# Mutating a minibinder against 6-carboxy-5,6,7,8-tetrahydropterin synthase

The binder covers a patch of strands and loops, with a helix at one edge, on 6-carboxy-5,6,7,8-tetrahydropterin synthase from Pseudomonadota. Hydrophobic side chains lie here among histidines and charged residues. All structures and effects on binding below are computed estimates, not measurements.

Target sequence: MFELSKQFRFDAAHTLQRAIETESSRRIHGHSYRAEVTVRGTPDPASGMIVDLGVLEAALFDAHEALDHRFLDEINDLGPATMENLCLWIWRRLEPAVGNLARVTVFRDSSGETCVYHGPEVTA

Starting binder, 67 residues: SMSDEEFKAAVIAEAREPKAGEDAEDVAGDEARAWMMRLIIKIAEKHGQPEVAEELREILAEFLKNQ

Backbone model:
């Protein structure tokens, strides 16, 4: 079994989602994010790859274009602009094109925070 | 979601008086403020409000002149 990861970065802004006793809910915050997408599998005998890298690259470019320099409050189906919801959104965006996703990780490098989504829970 | 008017008001206010908030990046100094303003300008363009982006560019130019 092999894992392969590819990263992209995006800068985006959002309103404060927490209810503060002031009018600060209209404040806009900007962050630099780094996303890492990991696939897992056994290489195809003919190609030697666990994923077509061109397909992976195109999928990440699409996610990047949808997130970069965007107002996250406007992103359909994202919900509150949390790191958890960014992971979920990226997963859902990539899943139709990338069938062997293992996880999606979002980093805020300035704060050192990291959030990992391992996909839907699988129950036996 | 924000209406277009709410978005305009919020981005202009942030550009004129950025504040440290509980979830904000701890952005110190003029370089970090310029970064934030450039981000907001590009967002306004993508948000379909080029007139807001132009106003924000004027605010940024004023900020940079006063460095």
């Amino acid at each position: 079994m092999f894992e392969l990861s590819k990263q992209f970065r995006f800068d985006a802004a959002h309103t404060l989602q927490r209810a503060i006793e002031t009018e600060s809910s209209r404040r806009i915050h900007g962050h630099s994010y780094r996303a890492e997408v990991t696939v897992r599998g056994t290489p195809d005998p003919a190609s030697g790859m666990i994923v077509d890298l061109g397909v992976l690259e195109a999928a990440l470019f699409d996610a990047h274009e949808a997130l970069d320099h965007r107002f996250l409050d406007e992103i359909n189906d994202l919900g509150p602009a949390t790191m958890e919801n960014l992971c979920l959104w990226i997963w859902r965006r990539l899943e139709p094109a990338v069938g062997n996703l293992a996880r999606v990780t979002v980093f805020r490098d300035s704060s050192g925070e990291t959030c990992v989504y391992h996909g839907p829970e699988v129950t036996a | 979601s924000m209406s277009d008017e709410e978005f305009k008001a919020a981005v202009i206010a942030e550009a004129r008086e950025p504040k440290a908030g509980e979830d904000a990046e701890d952005v110190a100094g003029d370089e970090a403020r310029a970064w934030m303003m450039r981000l907001i300008i590009k967002i306004a363009e993508k948000h379909g409000q080029p007139e807001v982006a132009e106003e924000l560019r004027e605010i940024l130019a004023e900020f940079l002149k006063n460095q």

The binder's first helix rests against target Ile28 and Phe71. Its second helix runs from target Gly30 and His31 across Asp11 and His69 to Glu74. Each variant is compared with the parent, meaning the best design so far.

## Tyrosine in place of Phe7, phenylalanine in place of Val11

The predicted effect of this pair on binding is a probable impairment. In the parent's first helix, Phe7 lies against target Phe71 and Val11 against target Ile28. The variant cannot be placed reliably on the target. Both mutations add bulk at hydrophobic contacts, so crowding is plausible, but neither can be singled out.

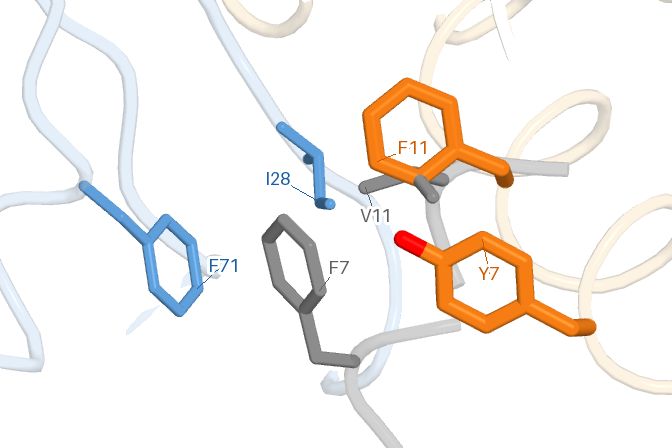
Tyrosine in place of Phe7 and phenylalanine in place of Val11, laid onto the parent's pose near target Ile28 and Phe71, with old side chains gray, new ones orange and target residues blue. Throughout, dashed lines are the polar contacts of just the one model drawn; the text goes by what most predictions agree on, which may be fewer bonds.

## Phenylalanine in place of Val11, tyrosine in place of Trp35

The computed verdict on these two mutations is a loss. Trp35, on the parent's second helix, covers target Asp11, Gly30 and His31, while Val11 meets target Ile28. Again no dependable pose emerges. Phenylalanine at position 11 is common to both variants, which makes it a suspect without clearing the tyrosine.

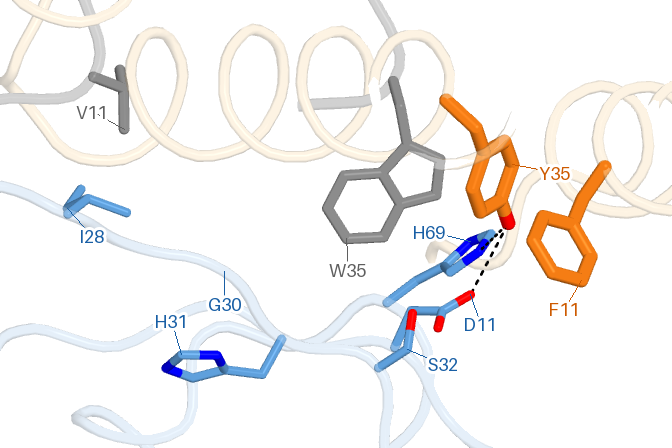
Tyrosine in place of Trp35 and phenylalanine in place of Val11, with target residues including Asp11, Ile28, Gly30 and His31.

## Isoleucine in place of Glu14, valine in place of Met36

With both mutations applied, modelled binding should persist about unchanged. Binder Glu14, in the first helix, gives up a salt bridge to target Arg27, and its replacement only grazes target Ile28. In the second helix, Met36 rests on target His29 and Gly30, whereas the shorter valine just reaches Ile28 and Gly30. Binder Val11 and His47 also lose packing. The contacts do not explain why this thinner interface fares as well, and the parent stays.

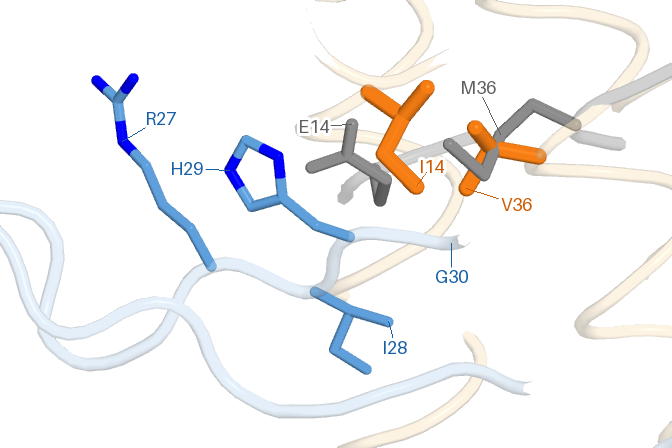
Isoleucine in place of Glu14 and valine in place of Met36, with target Arg27, Ile28, His29 and Gly30.

## Methionine in place of Val11

Our model suggests that this mutation hinders recognition of the target. The parent's compact valine sits against target Ile28, but the methionine variant has no trustworthy pose. Both side chains are hydrophobic, so size or shape is the likelier problem. Limited room here would also fit the two phenylalanine variants.

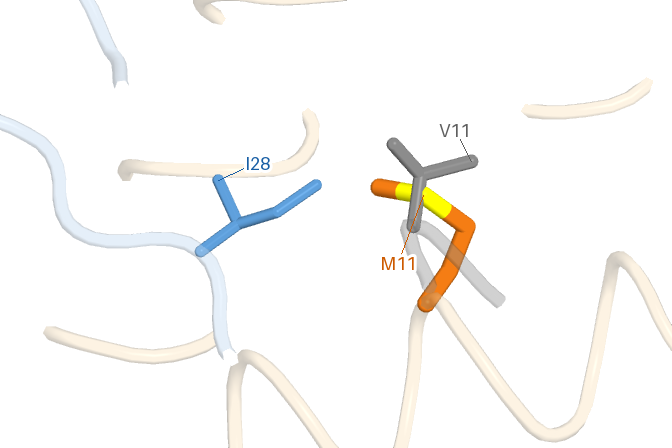
Methionine in place of Val11, laid onto the parent's pose beside target Ile28.

## Leucine in place of Ala10

In the prediction, leucine here appears to boost binding greatly. Alanine, in the first helix, reaches only target Ile28. Leucine keeps that contact and extends to target Arg26, while binder Met36 also settles against Ile28. The larger hydrophobic side chain probably fills space that a methyl group leaves open. This variant becomes the parent.

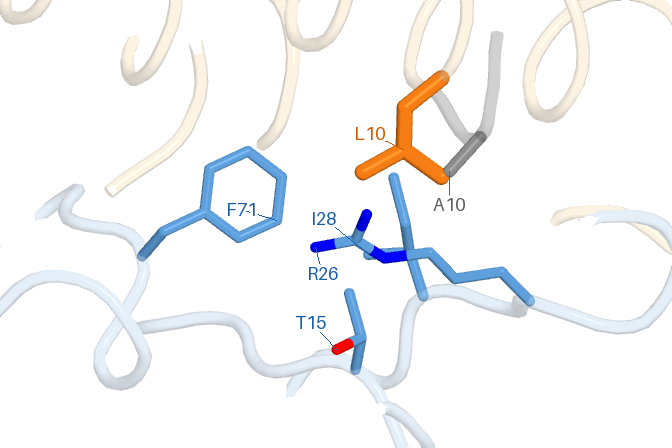
Leucine in place of Ala10, with target Thr15, Arg26, Ile28 and Phe71.

## Glutamate in place of Trp35

Glutamate at this position is a probable impairment to modelled binding. The tryptophan's contacts with target Asp11, Gly30 and His31 disappear, and the binder adopts a different pose, with glutamate lying against target His69 and hydrogen bonding to it. Losing the broad ring and introducing negative charge near target Asp11 may both disfavor the original arrangement.

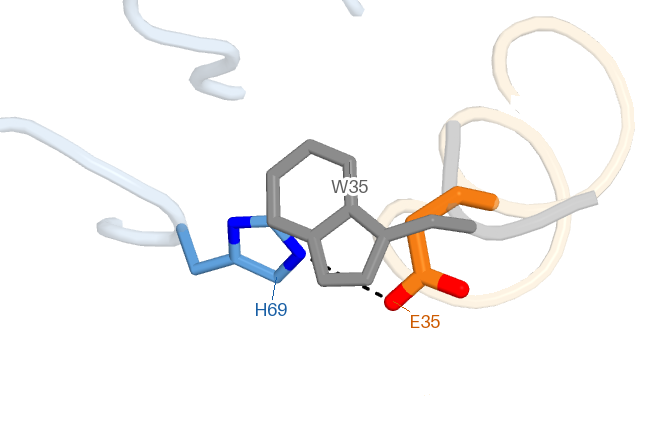
Glutamate in place of Trp35 near target His69, with the parent laid onto the new pose.

## Valine in place of Leu10, serine in place of Leu39

The predicted verdict for this pair is a large loss. In the parent, Leu10 contacts target Arg26 and Ile28, and Leu39 in the second helix contacts target Asp11, Ala12 and His69. The variant finds no convincing placement. Shortening one leucine and making the other small and polar probably strips hydrophobic support from both helices, though their shares cannot be separated.

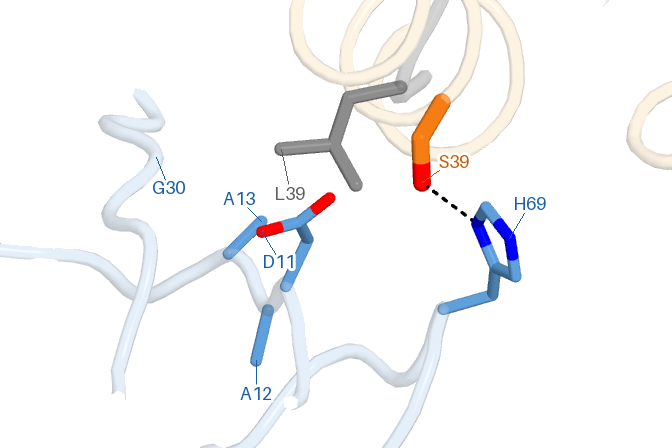
Serine in place of Leu39, with target Asp11, Ala12, Ala13, Gly30 and His69.

## Arginine in place of His47

When arginine is introduced, binding is expected to strengthen. The histidine on the second helix hydrogen bonds to target Glu74, and arginine turns this into a salt bridge. Its long, reliably positive side chain suits the carboxylate, apparently outweighing a lost hydrogen bond from binder Glu14 to the backbone of target Ile28. Arg47 is carried forward with Leu10.

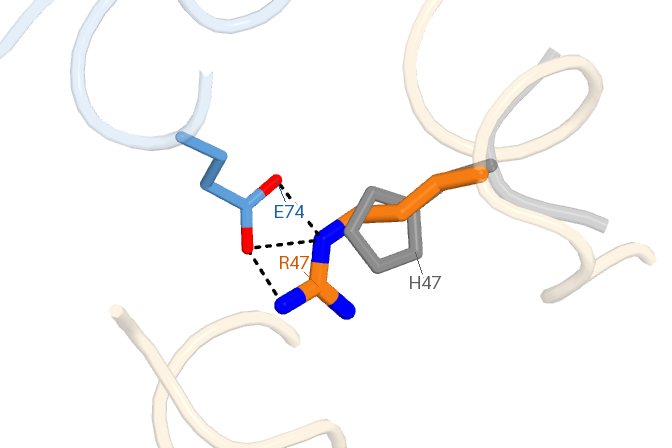
Arginine in place of His47, with target Glu74.

## Phenylalanine in place of Trp35

Our model suggests that this mutation has little effect on recognition. The smaller ring stays on target Asp11 but gives up Gly30 and His31, while binder Leu39 picks up the Gly30 contact. An aromatic ring of this size seems sufficient, in contrast to glutamate. The parent keeps tryptophan.

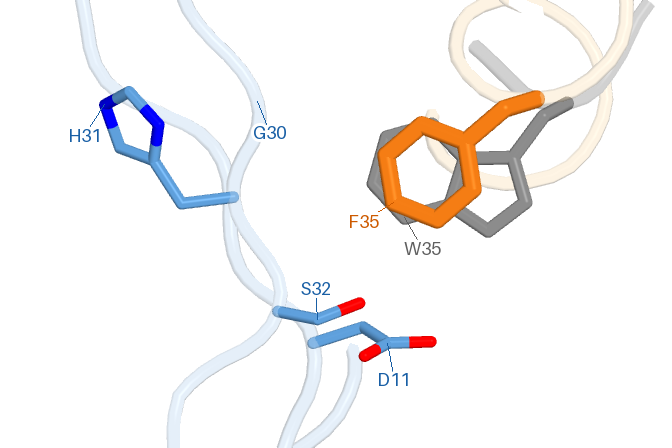
Phenylalanine in place of Trp35, with target Asp11, Gly30, His31 and Ser32.

## Asparagine in place of both Glu17 and Met36

As computed, the two asparagines appear to boost binding. Binder Met36 lies against target Ile28, His29 and Gly30, and asparagine trades that packing for a hydrogen bond to the Gly30 backbone. Glycine has no side chain to shield its backbone, so it suits an amide partner. In the binder's loop, Glu17 has no lasting target contact, and Asn17 only brushes target Arg27.

Elsewhere, binder Met2 gains a backbone hydrogen bond to target Glu74, Leu10 reaches target Arg27, and Leu39 meets target Gly30. The bond from Asn36 is an attractive explanation, but neither mutation is tested alone. Both pass into the new parent.

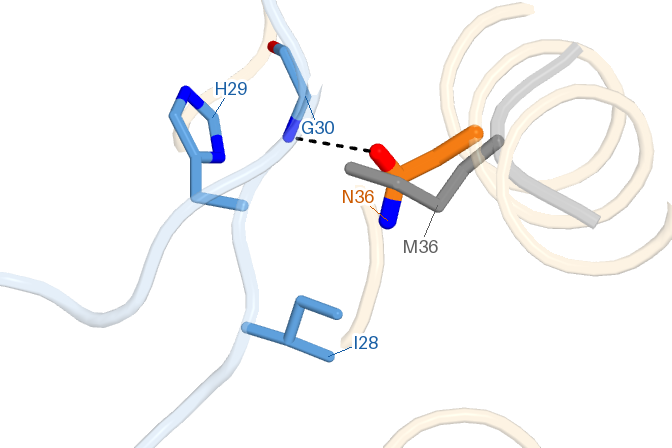
Asparagine in place of Met36, with target Ile28, His29 and Gly30.

## Glycine in place of Asp26

The prediction for this mutation is a probable wash. The binder's loop skims target Ser110 with either residue at this position. The aspartate side chain therefore seems to contribute little to the interface, and the parent is unchanged.

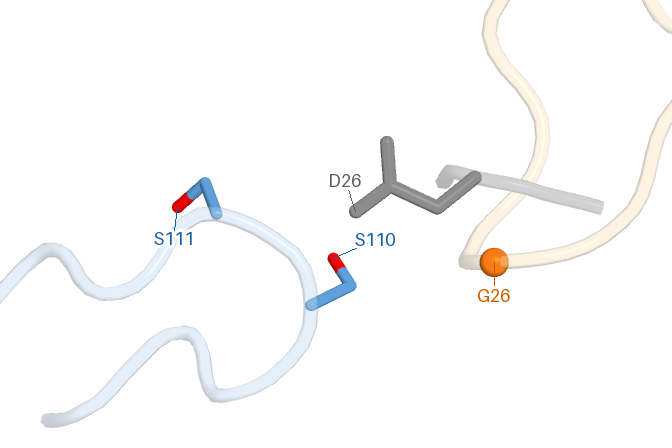
Glycine in place of Asp26, with target Ser110 and Ser111.

## Glycine in place of Glu25, phenylalanine in place of Trp35

The computed verdict on this combination is neutral. Glu25, in the binder's loop, lightly touches target His31 and Ser110, and glycine retains only the latter. Phenylalanine holds target Asp11 and His31 but not Gly30, and binder Leu10 loses a contact with target Phe71. The smaller ring again seems adequate, though neither mutation is kept.

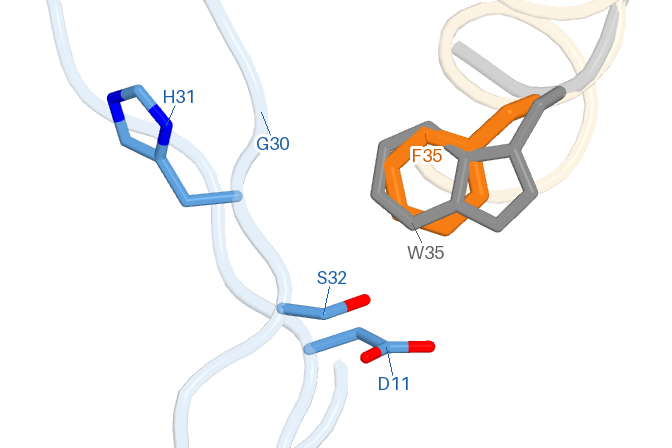
Phenylalanine in place of Trp35, with target Asp11, Gly30, His31 and Ser32.

## Glycine in place of Glu25

With this glycine alone, predicted binding should remain about the same. The glancing contact with target His31 goes, and the one with target Ser110 stays. Like its neighbor Asp26, binder Glu25 appears too peripheral to matter much. The parent stands.

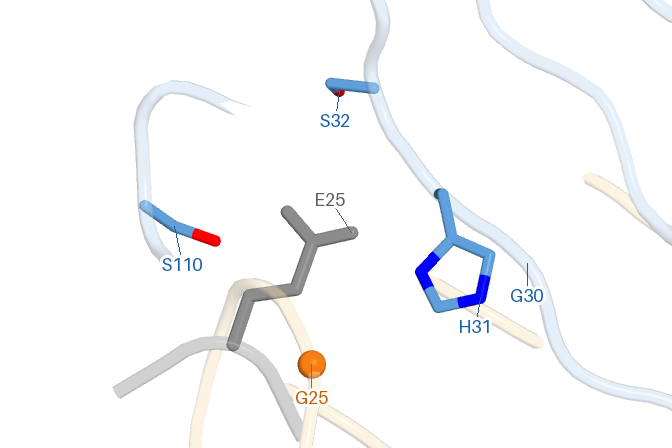
Glycine in place of Glu25, with target Gly30, His31, Ser32 and Ser110.

## Leucine in place of Phe7

Our model suggests that leucine here severely hinders recognition. It still meets target Phe71, but binder Val11 and Glu14 both come away from target Ile28. On the second helix, Leu39 exchanges target Gly30 for Ala13, and Lys46 gains a hydrogen bond to the backbone of target Glu65. The flat phenyl ring may seat the first helix in a way that a branched aliphatic side chain cannot.

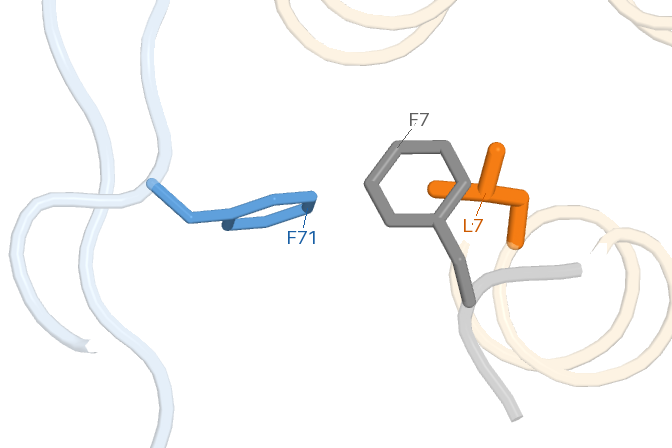
Leucine in place of Phe7 near target Phe71, with the parent laid onto the new pose.

## Alanine in place of Met2

In the calculation, this shortening appears to be neutral. Met2, in the binder's N-terminal loop, leans on target Phe71 and makes a backbone hydrogen bond to target Glu74. Alanine holds no persistent contact, and binder Trp35 also loses target Asp11. Chain ends are often mobile, which may explain why the Met2 contacts count for little. Methionine stays.

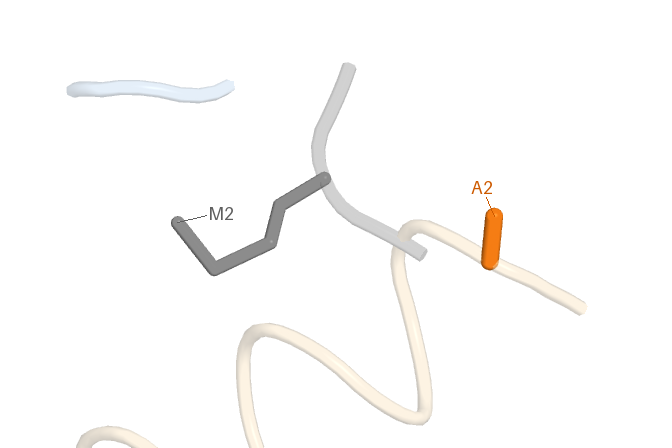
Alanine in place of Met2, with the parent laid onto the new pose and no target residue near enough to draw.

## Glutamine in place of Asn36

For modelled binding, glutamine is a probable wash. Although longer by a methylene, it preserves the hydrogen bond to the backbone of target Gly30. Binder Lys19 gains a backbone hydrogen bond to target Arg27 and Asp23 meets target His29, while Val11 leaves target Ile28. Either amide seems able to serve, and the parent retains asparagine.

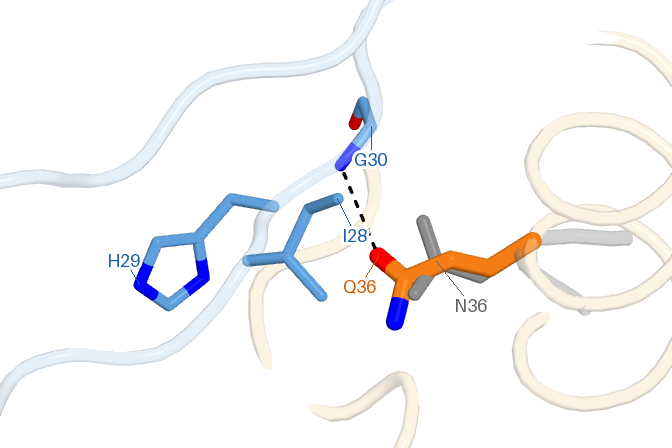
Glutamine in place of Asn36, with target Ile28, His29 and Gly30.

## Glutamate in place of Phe7

The predicted verdict on this mutation is a large loss. Ring packing against target Phe71 gives way to a negative charge close to target Glu74. Binder Met2 loses both of those partners, and Leu10 loses target Arg27. New contacts, including binder Val11 with target Phe71, do not compensate. Repulsion probably contributes, but uncharged leucine also fares badly, which points to the missing ring as a shared cause.

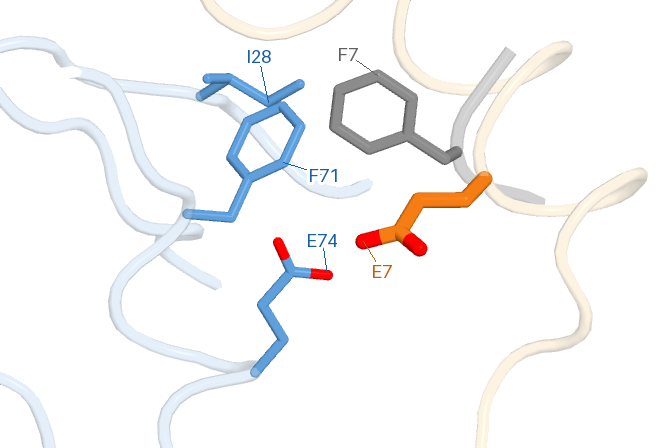
Glutamate in place of Phe7, with target Ile28, Phe71 and Glu74.

## The final design and what the target wants

The best design carries leucine in place of Ala10, asparagine in place of both Glu17 and Met36, and arginine in place of His47. It is predicted to bind far better than the start, with a confidently modelled interface.

Final binder: SMSDEEFKALVIAEARNPKAGEDAEDVAGDEARAWNMRLIIKIAEKRGQPEVAEELREILAEFLKNQ

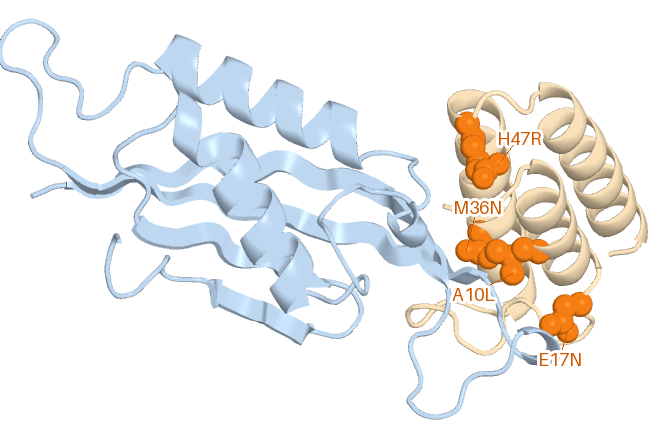
The whole final complex, with the target pale blue, the binder pale orange and side chains that differ from the start as orange spheres.

On the binder's first helix, the predictions favor a closely fitted hydrophobic face over target Ile28 and Phe71. That means phenylalanine at position 7, leucine at 10 and a compact valine at 11.

On the second helix, they favor tryptophan or phenylalanine at 35 against target Asp11, and arginine at 47 to pair with target Glu74. An amide at 36 can bond to the target's Gly30 backbone, although its gain is seen only alongside Asn17. Leu39 is worth keeping, on the evidence of its contacts and one double mutation. Binder Ile40, Lys42, Ile43 and Lys46 also line the modelled interface but remain untested, while positions 2, 25 and 26 tolerate trimming.

The predictions disfavor removing the ring at binder position 7, enlarging 11, shrinking 10 and 39 together, and placing glutamate at 7 or 35, near the target's own acidic residues.